User: The target is a DUF1016 N-terminal domain-containing protein from Actinomycetes: MTSVDIFGLPDGYAEVLSALKGRVREARITAQRRVNTELIDLYWGIGHQVLEHQERQGWGTGVIRRLADDLRAEFPQMTGFSLRNLQYMRTMVSAWGSGSHVPQLVAQLPWGHIRTILDKAATPLQAELAGELNFYVALVDDKLRRQVHTPTI

The starting minibinder is: DDDDDDDDDDDDDDDDDDDKENFRLLTIMLLLKILLQMKFKKYQELRKESGGDEEEKEEIQELREELLKLIELAKAAIKKYKERKQ

This is the structural model for those sequences.
């Protein structure tokens, strides 16, 4: 049984399987992150065009709706080209397009989270958010410092 | 419907620009909070799983550096928020 168990598995099979499962999980996470980054970059490009043409050529909701319909007709297997999503794409560019580092941070988030951020910021919760962020920053900063300094030496 | 059409005072006063910057700042702070939460949770999980394992040390160190950058950005955003409240 030591070299082959009752299921006919050679020695070390479980260790190899565990390692391969780990590699599969890491590869999937990496691929999902890359796909997400490309999706957000695409959405940023669309939002930039919508915002620019709205400002320069007076695109209204009717034109943006036609764009949504045309994109869905051309790419029927893709989700995300609803009128509402195009409007979110425009809003995220309007909110964050002038920031030097913000688009790179945004690309690390799933689209659903980006939409939630934009929805929540439309409500007046500003004072609570700053306090919550400040508290959480202090917590994380303290944890990082303590974990670097091990008092056993 | 026409109940949203009676705002005729949009002639470029400072309140509109201030509202846009407030919206931008709030969204940045919320973005940073969410990223900090996600990455710190991952950091804690890796630390717990490693138990000091040298093989995962590089990934943990990279994530620590990312967290420190996010903390720096968050402190800057909070400072900007406090300055605008003055």
């Amino acid at each position: 049984m030591t070299s082959v168990d009752i299921f006919g598995l050679p020695d070390g099979y479980a260790e190899v399987l565990s390692a391969l499962k780990g590699r599969v999980r890491e590869a999937r996470i990496t691929a999902q992150r890359r796909v997400n980054t490309e999706l957000i970059d695409l959405y940023w490009g669309i939002g930039h065009q919508v915002l620019e043409h709205q400002e320069r050529q007076g695109w209204g909701t009717g034109v943006i709706r036609r764009l949504a319909d045309d994109l869905r007709a051309e790419f029927p297997q893709m989700t995300g080209f609803s009128l509402r999503n195009l409007q979110y794409m425009r809003t995220m560019v309007s909110a964050w397009g002038s920031g030097s580092h913000v688009p790179q941070l945004v690309a690390q988030l799933p689209w659903g989270h980006i939409r939630t951020i934009l929805d929540k910021a439309a409500t007046p919760l500003q004072a609570e958010l700053a306090g919550e962020l400040n508290f959480y920053v202090a917590l994380v900063d303290d944890k990082l410092r303590r974990q670097v300094h091990t008092p056993t030496i | 419907d026409d109940d949203d059409d009676d705002d005729d005072d949009d002639d470029d006063d400072d309140d509109d620009d201030d509202d846009k910057e407030n919206f931008r700042l709030l969204t940045i702070m919320l973005l940073l909070k969410i990223l900090l939460q996600m990455k710190f949770k991952k950091y804690q999980e890796l630390r717990k799983e490693s138990g000091g394992d040298e093989e995962e040390k590089e990934e943990i160190q990279e994530l620590r550096e990312e967290l420190l950058k996010l903390i720096e950005l968050a402190k800057a955003a909070i400072k900007k928020y406090k300055e605008r409240k003055q």

Where do they meet?

Expert: Two binder helices lie against a mostly helical site. The first sets F23, L31, L35 and F40 against a surface that includes target A95, L105, L109 and V140. The second runs from target V148 to Q126, using binder L67, I71, I78 and Y81, among others. All structures and binding effects here are computed, not measured.

User: Is L26H, L30R, K39Q and K75F a gain or a loss for the binder?

Expert: A large predicted loss. The variant has no reliable placement, so its contacts are unknown. In the parent, meaning the best design so far, L26 touches target Q126, L30 sits against target I117 and L129, K39 hydrogen-bonds to target Q108, and K75 pairs with target D141. A charged arginine among those nonpolar residues may be costly, but no change is isolated.

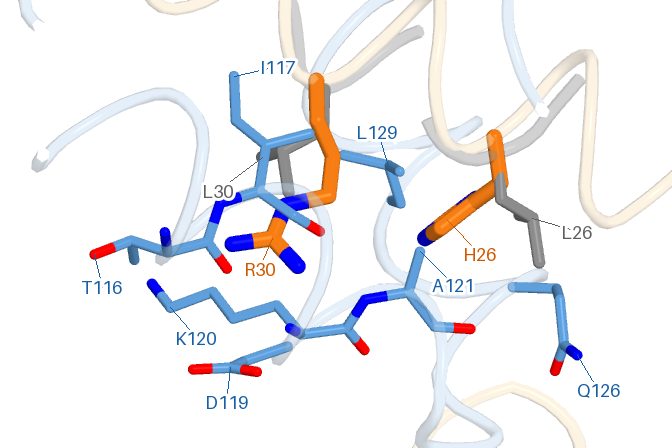
L30R and L26H are overlaid on the parent's pose, old side chains gray and new ones orange, with target residues including I117, Q126 and L129 in blue. Each close-up shows one of several predicted models, with close polar atoms joined by dashes; only those that persist from model to model count as bonds in the text.

User: If the parent acquires L35V, I71L and Y81K, which way does binding move?

Expert: Probably nowhere; the prediction is about level, and the parent stays. The shorter V35 keeps target L105 but loses L109. L71 meets target V137, V140 and D141 just as isoleucine does, while K81 gives up tyrosine's hold on target Q126, A127 and A130. New contacts elsewhere, such as binder L70 with target L105, may compensate.

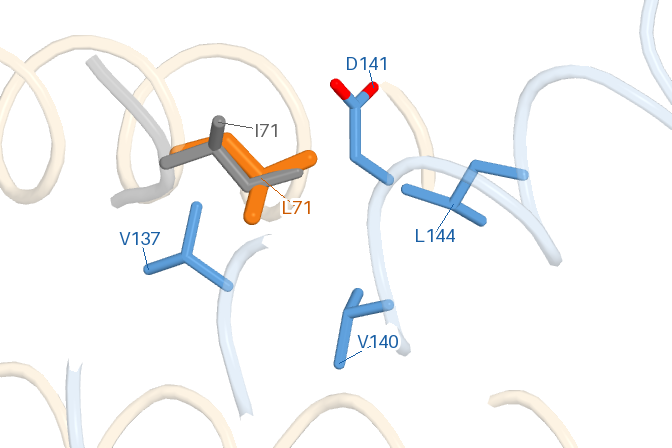
I71L is shown with target V137, V140, D141 and L144.

User: Weaker or stronger with F23Y, R64D and L67Q?

Expert: Much weaker in the prediction, with no dependable pose. Parent F23 nestles among target T91, A95 and A121, while R64 and L67 touch target V148 and L144, respectively. The added hydroxyl, carboxylate and amide may all suit these largely nonpolar spots poorly.

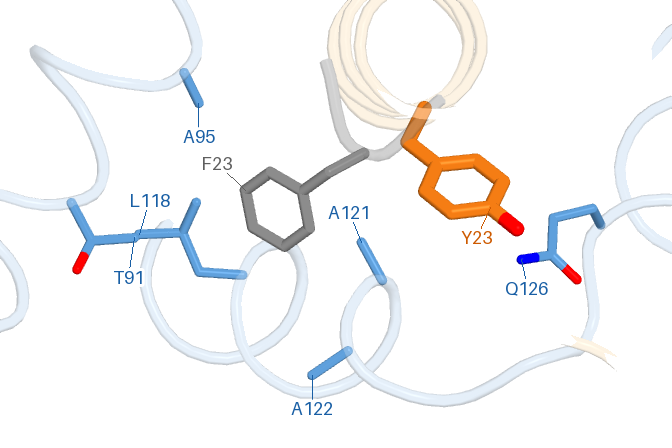
F23Y is overlaid on the parent's pose near target T91, A95 and A121.

User: Would you call L31W, M38F and Y43L a gain or a loss?

Expert: A large computed loss, and the binding geometry is unresolved. On the parent's first helix, L31 fits among target L105, V106, L109 and I117, M38 grazes target L109 and H113, and Y43 rests on target L144. Tryptophan may be too bulky for that cluster, though the other changes could contribute.

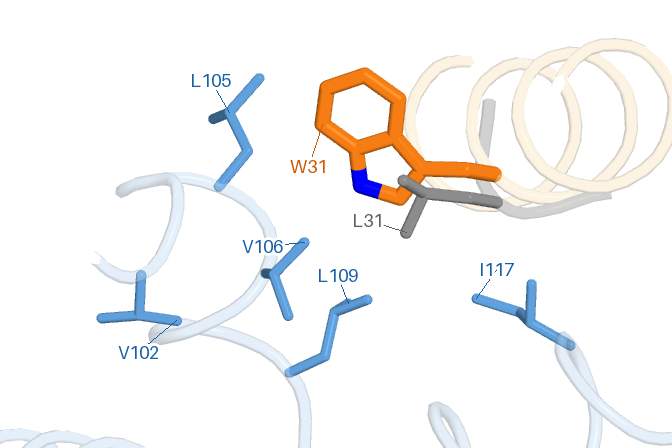
L31W is shown with target L105, V106, L109 and I117.

User: Suppose the parent takes L36E, R64N and L73V. Where does binding go?

Expert: Sharply downward, the prediction says, with no settled placement. Parent L36 lies against target Y136, R64 meets target V148, and L73 only brushes target L105. Putting a charge where leucine covers an aromatic ring is one plausible cost.

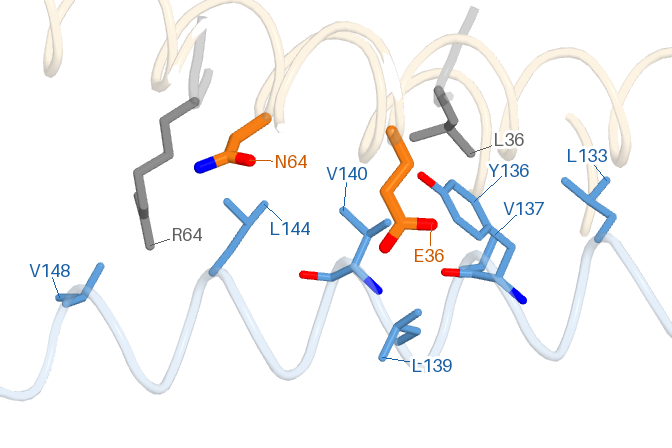
L36E and R64N are overlaid on the parent's pose near target Y136, L144 and V148.

User: Weaker or stronger with Y43L, L68I and A74K?

Expert: Far weaker, as modelled, and the new contacts cannot be assigned. Parent Y43 and L68 converge on target L144 from different helices, and little A74 faces target L133. Lysine may not fit there, and the other changes may loosen the hold on target L144.

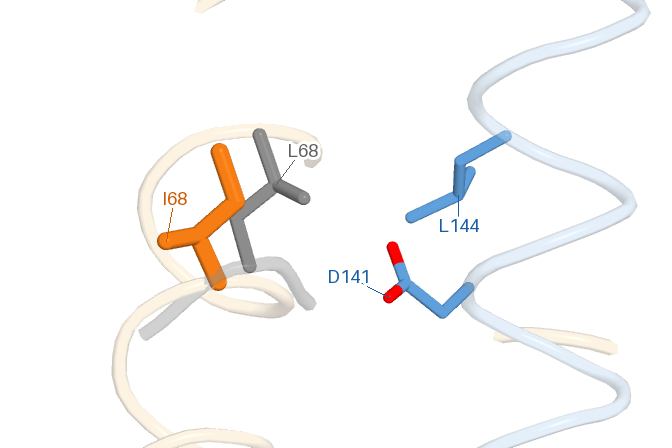
L68I is overlaid on the parent's pose beside target D141 and L144.

User: Is L32Y alone a gain or a loss?

Expert: A predicted gain, and this becomes the parent. Either side chain at this first-helix position only skims target L105, so local contacts do not explain it. Elsewhere, binder F23 picks up target A122 and binder L26 picks up target A121, while binder M29 loses target L129.

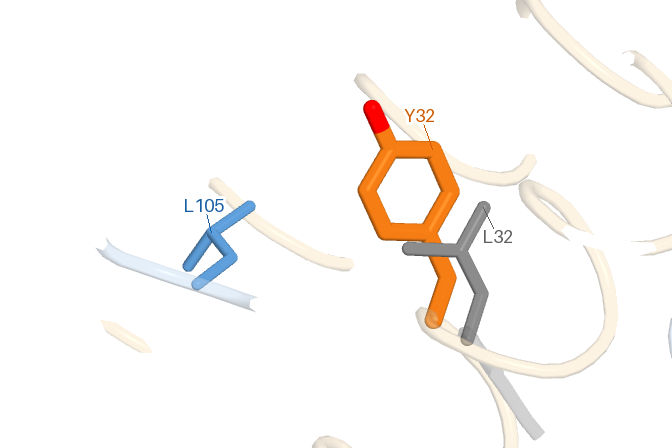
L32Y is shown beside target L105.

User: With D9Y, L36M and Y81M added, which way does binding move?

Expert: Steeply downward in the prediction. Binder loop position 9 makes no lasting contact either way. M36 keeps target Y136 and adds V137, but M81 hardly reaches target A130, on which tyrosine rests. Binder R24 also loses a hydrogen bond to the backbone of target A95. The cause is unclear, since the second round replaces Y81 without an overall cost.

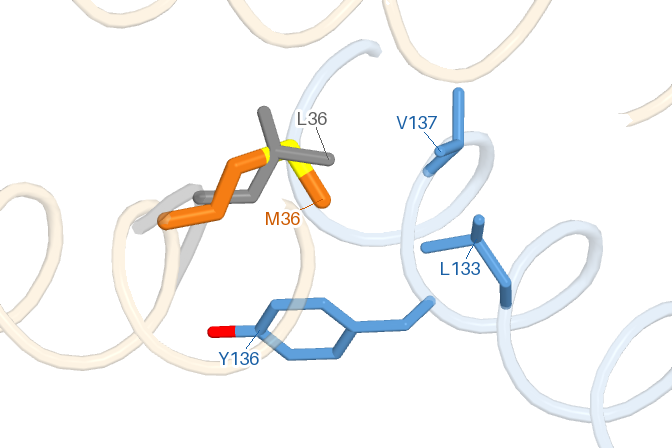
L36M is shown with target L133, Y136 and V137.

User: Weaker or stronger with D13F, Y32L and R64Q?

Expert: Predicted weaker. Binder loop position 13 stays free of the target, and positions 32 and 64 make only glancing contacts before and after, around target L105 and L144 respectively. Undoing the favorable L32Y is a likely contributor.

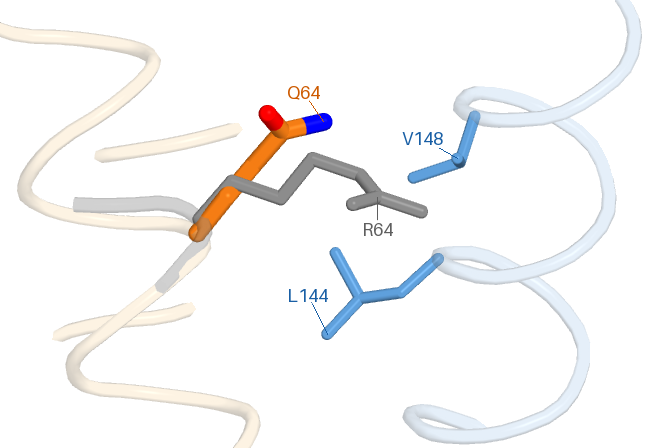
R64Q is shown with target L144 and V148.

User: Do D8G, L26A and L30G amount to a gain or a loss?

Expert: A computed gain, and all three carry forward. Binder loop position 8 holds no stable contact. A26 keeps leucine's contacts with target A121 and Q126. L30 presses against target I117, K120, A121 and L129, whereas G30 merely brushes I117 and L129. Less bulk may let the first helix seat more comfortably, despite glycine's usual cost to helix stability.

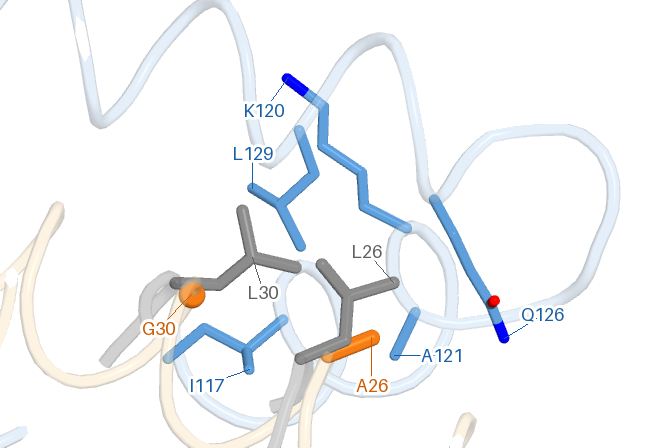
L26A and L30G are shown with target I117, A121, Q126 and L129.

User: If this parent acquires F40N, Y43D, R64Q and Y81H, where does binding go?

Expert: Far downward, by prediction, leaving no trustworthy pose. Parent F40 covers target V140 and K143, Y43 covers target L144, and R64 touches target V148. Y81 lies along target Q126, A127 and A130. Trading three large rings for smaller polar groups probably removes too much nonpolar surface.

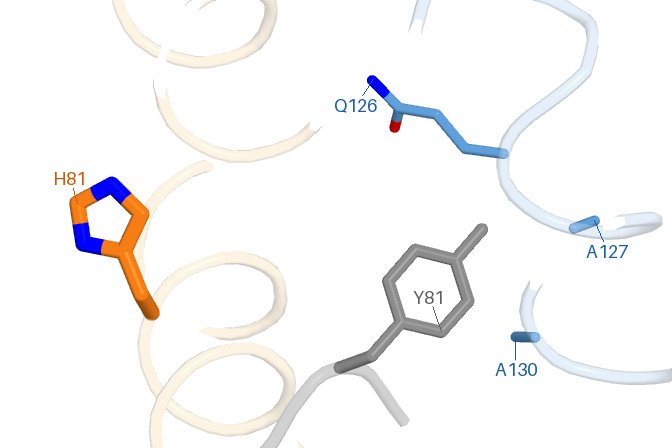
Y81H is overlaid on the parent's pose near target Q126, A127 and A130.

User: Weaker or stronger with G30K, R47M, R64P and A74V?

Expert: Much weaker is the expectation, and the placement is uncertain. Lysine restores bulk near target I117 and L129, and methionine cannot reproduce the hydrogen bond from binder R47 to target Q147. Proline may distort the second helix near target V148, while valine may crowd target L133. Any of these could matter.

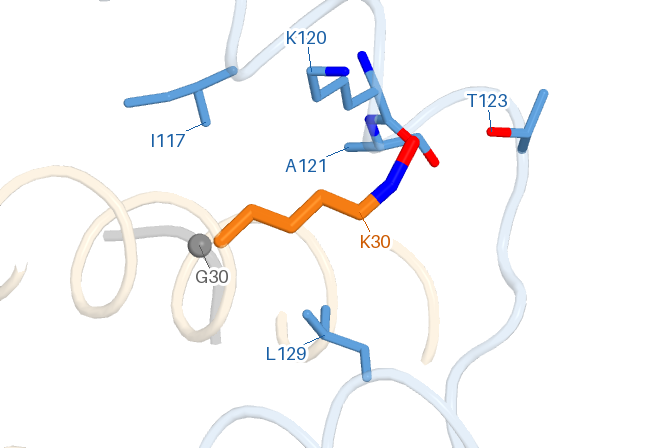
G30K is shown with target I117, K120 and L129.

User: Is the variant with D2N, A26T and Y32E a gain or a loss?

Expert: A large modelled loss. Binder loop position 2 remains unengaged. T26 adds target L129 to alanine's contacts, and E32, like tyrosine here, just grazes target L133. Binder K39 loses its hydrogen bond to target Q108. Removing the helpful tyrosine or placing a branched threonine in the helix may be responsible.

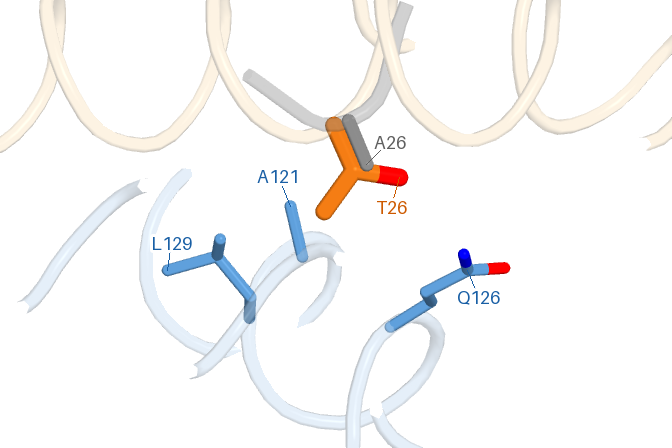
A26T is shown with target A121, Q126 and L129.

User: Given D5S, I34L, L36V and K75V, which direction does binding take?

Expert: Strongly downward in the prediction, and the binder shifts position. Its loop residue 5 still has no lasting contact. L34 keeps target H113 but loses I117, V36 keeps target Y136 and adds V140, and V75 forfeits lysine's salt bridge to target D141. Losing a hold on each helix could explain the shift.

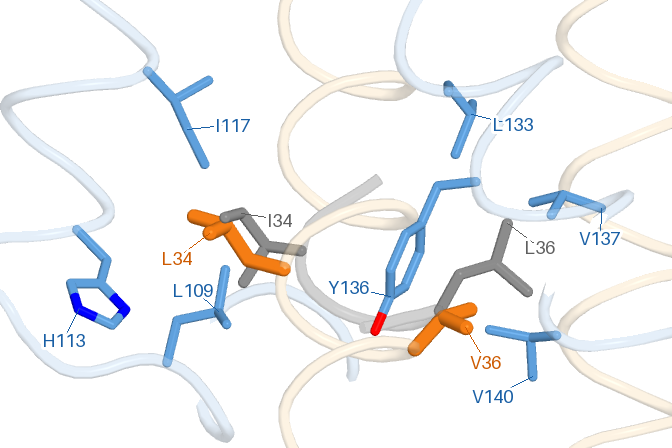
I34L and L36V are shown with target H113, I117, Y136 and V140.

User: Weaker or stronger with K42R?

Expert: Neither, as computed, so the parent keeps lysine. K42, on the first helix, has no stable partner, whereas R42 forms a salt bridge with target E26. The pairing may only just repay the cost of displacing water and restraining the side chain.

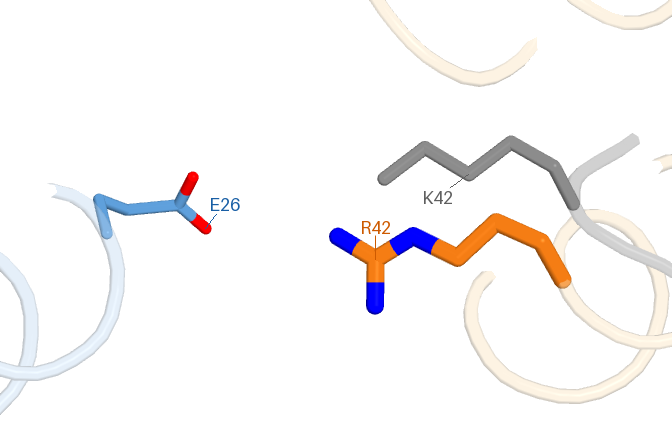
K42R is shown beside target E26.

User: Are D6K, T27A, K33L and Q37K a gain or a loss?

Expert: A predicted gain, giving a new parent. Binder loop position 6 stays unengaged. A27 has fewer neighbors than threonine but still touches target W96, hydrogen-bonding to it through the binder backbone. Binder K33 pairs with target E132 yet sits near the like-charged target K120; L33 instead lies against target E132, L133 and Y136. Binder K37 takes over the salt bridge and keeps glutamine's contact with target Y136. Moving the charge one helical turn plausibly preserves the attraction while easing repulsion.

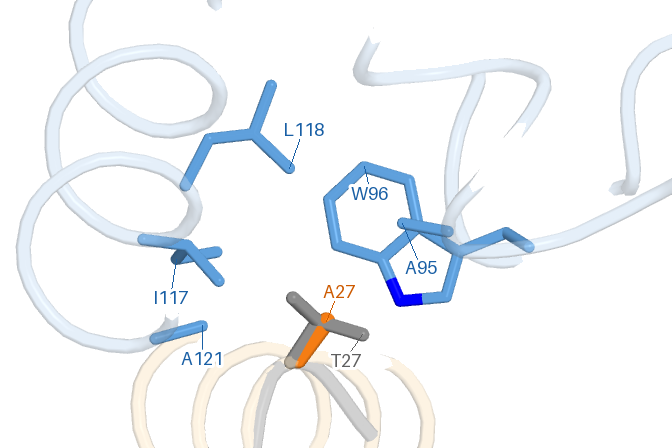
T27A is shown with target A95, W96, L118 and A121.

User: If the parent takes I34H, K57E and K75R, which way does binding move?

Expert: Upward, the prediction suggests, and the changes are kept. I34 rests against target H113 and I117, whereas H34 hydrogen-bonds to H113 and touches target L109, T116 and I117. A polar ring may suit this mixed patch. On the second helix, position 57 has no regular partner either way, and R75 preserves lysine's contact with target V137 and salt bridge to D141. No change can be credited alone.

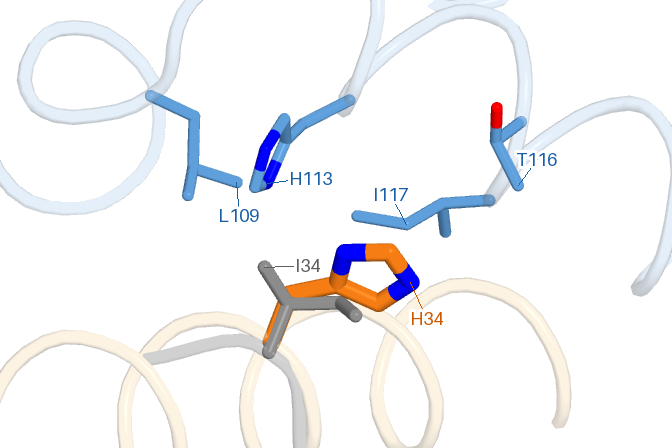
I34H is shown with target L109, H113, T116 and I117.

User: Which design is best overall?

Expert: The one just described, with a confidently modelled interface and far better predicted binding than the start. It carries D6K, D8G, L26A, T27A, L30G, L32Y, K33L, I34H, Q37K, K57E and K75R.

Its sequence is: DDDDDKDGDDDDDDDDDDDKENFRLAAIMGLYLHLLKMKFKKYQELRKESGGDEEEEEEIQELREELLKLIELARAAIKKYKERKQ

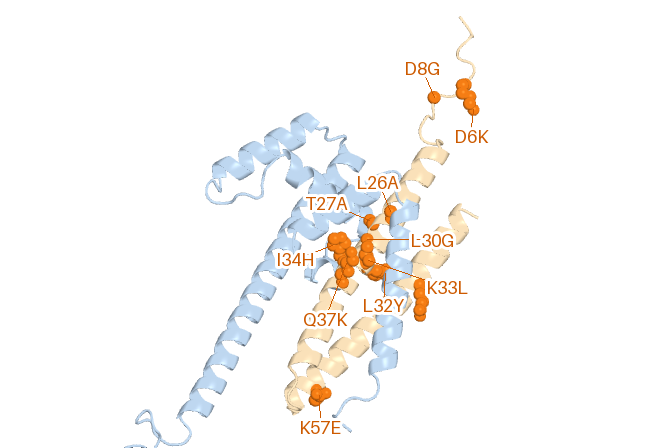
The whole complex shows the target in pale blue and the binder in pale orange, with side chains that differ from the start as orange spheres.

User: What does this target want from a binder?

Expert: The predictions favor a broad nonpolar face across both helices. Binder F23 sits by target A95 and A121, L31 and L35 by target L105 and L109, and L33 and L36 by target Y136. Binder F40 and I71 cover target V140, while Y43, L67 and L68 surround target L144.

They also favor small residues at binder positions 26, 27, 30 and probably 74, along with tyrosine at 32. Polar groups fit where they have partners: histidine at 34 for target H113, and positive charges at 37 and 75 for target E132 and D141.

The predictions argue against long charged residues at binder position 30, extra bulk at 31, polar replacements in the nonpolar face and proline within a helix, and an extra salt bridge need not help. Only the benefit of tyrosine at 32 is isolated by a single change; the other preferences are inferred from contacts and grouped changes.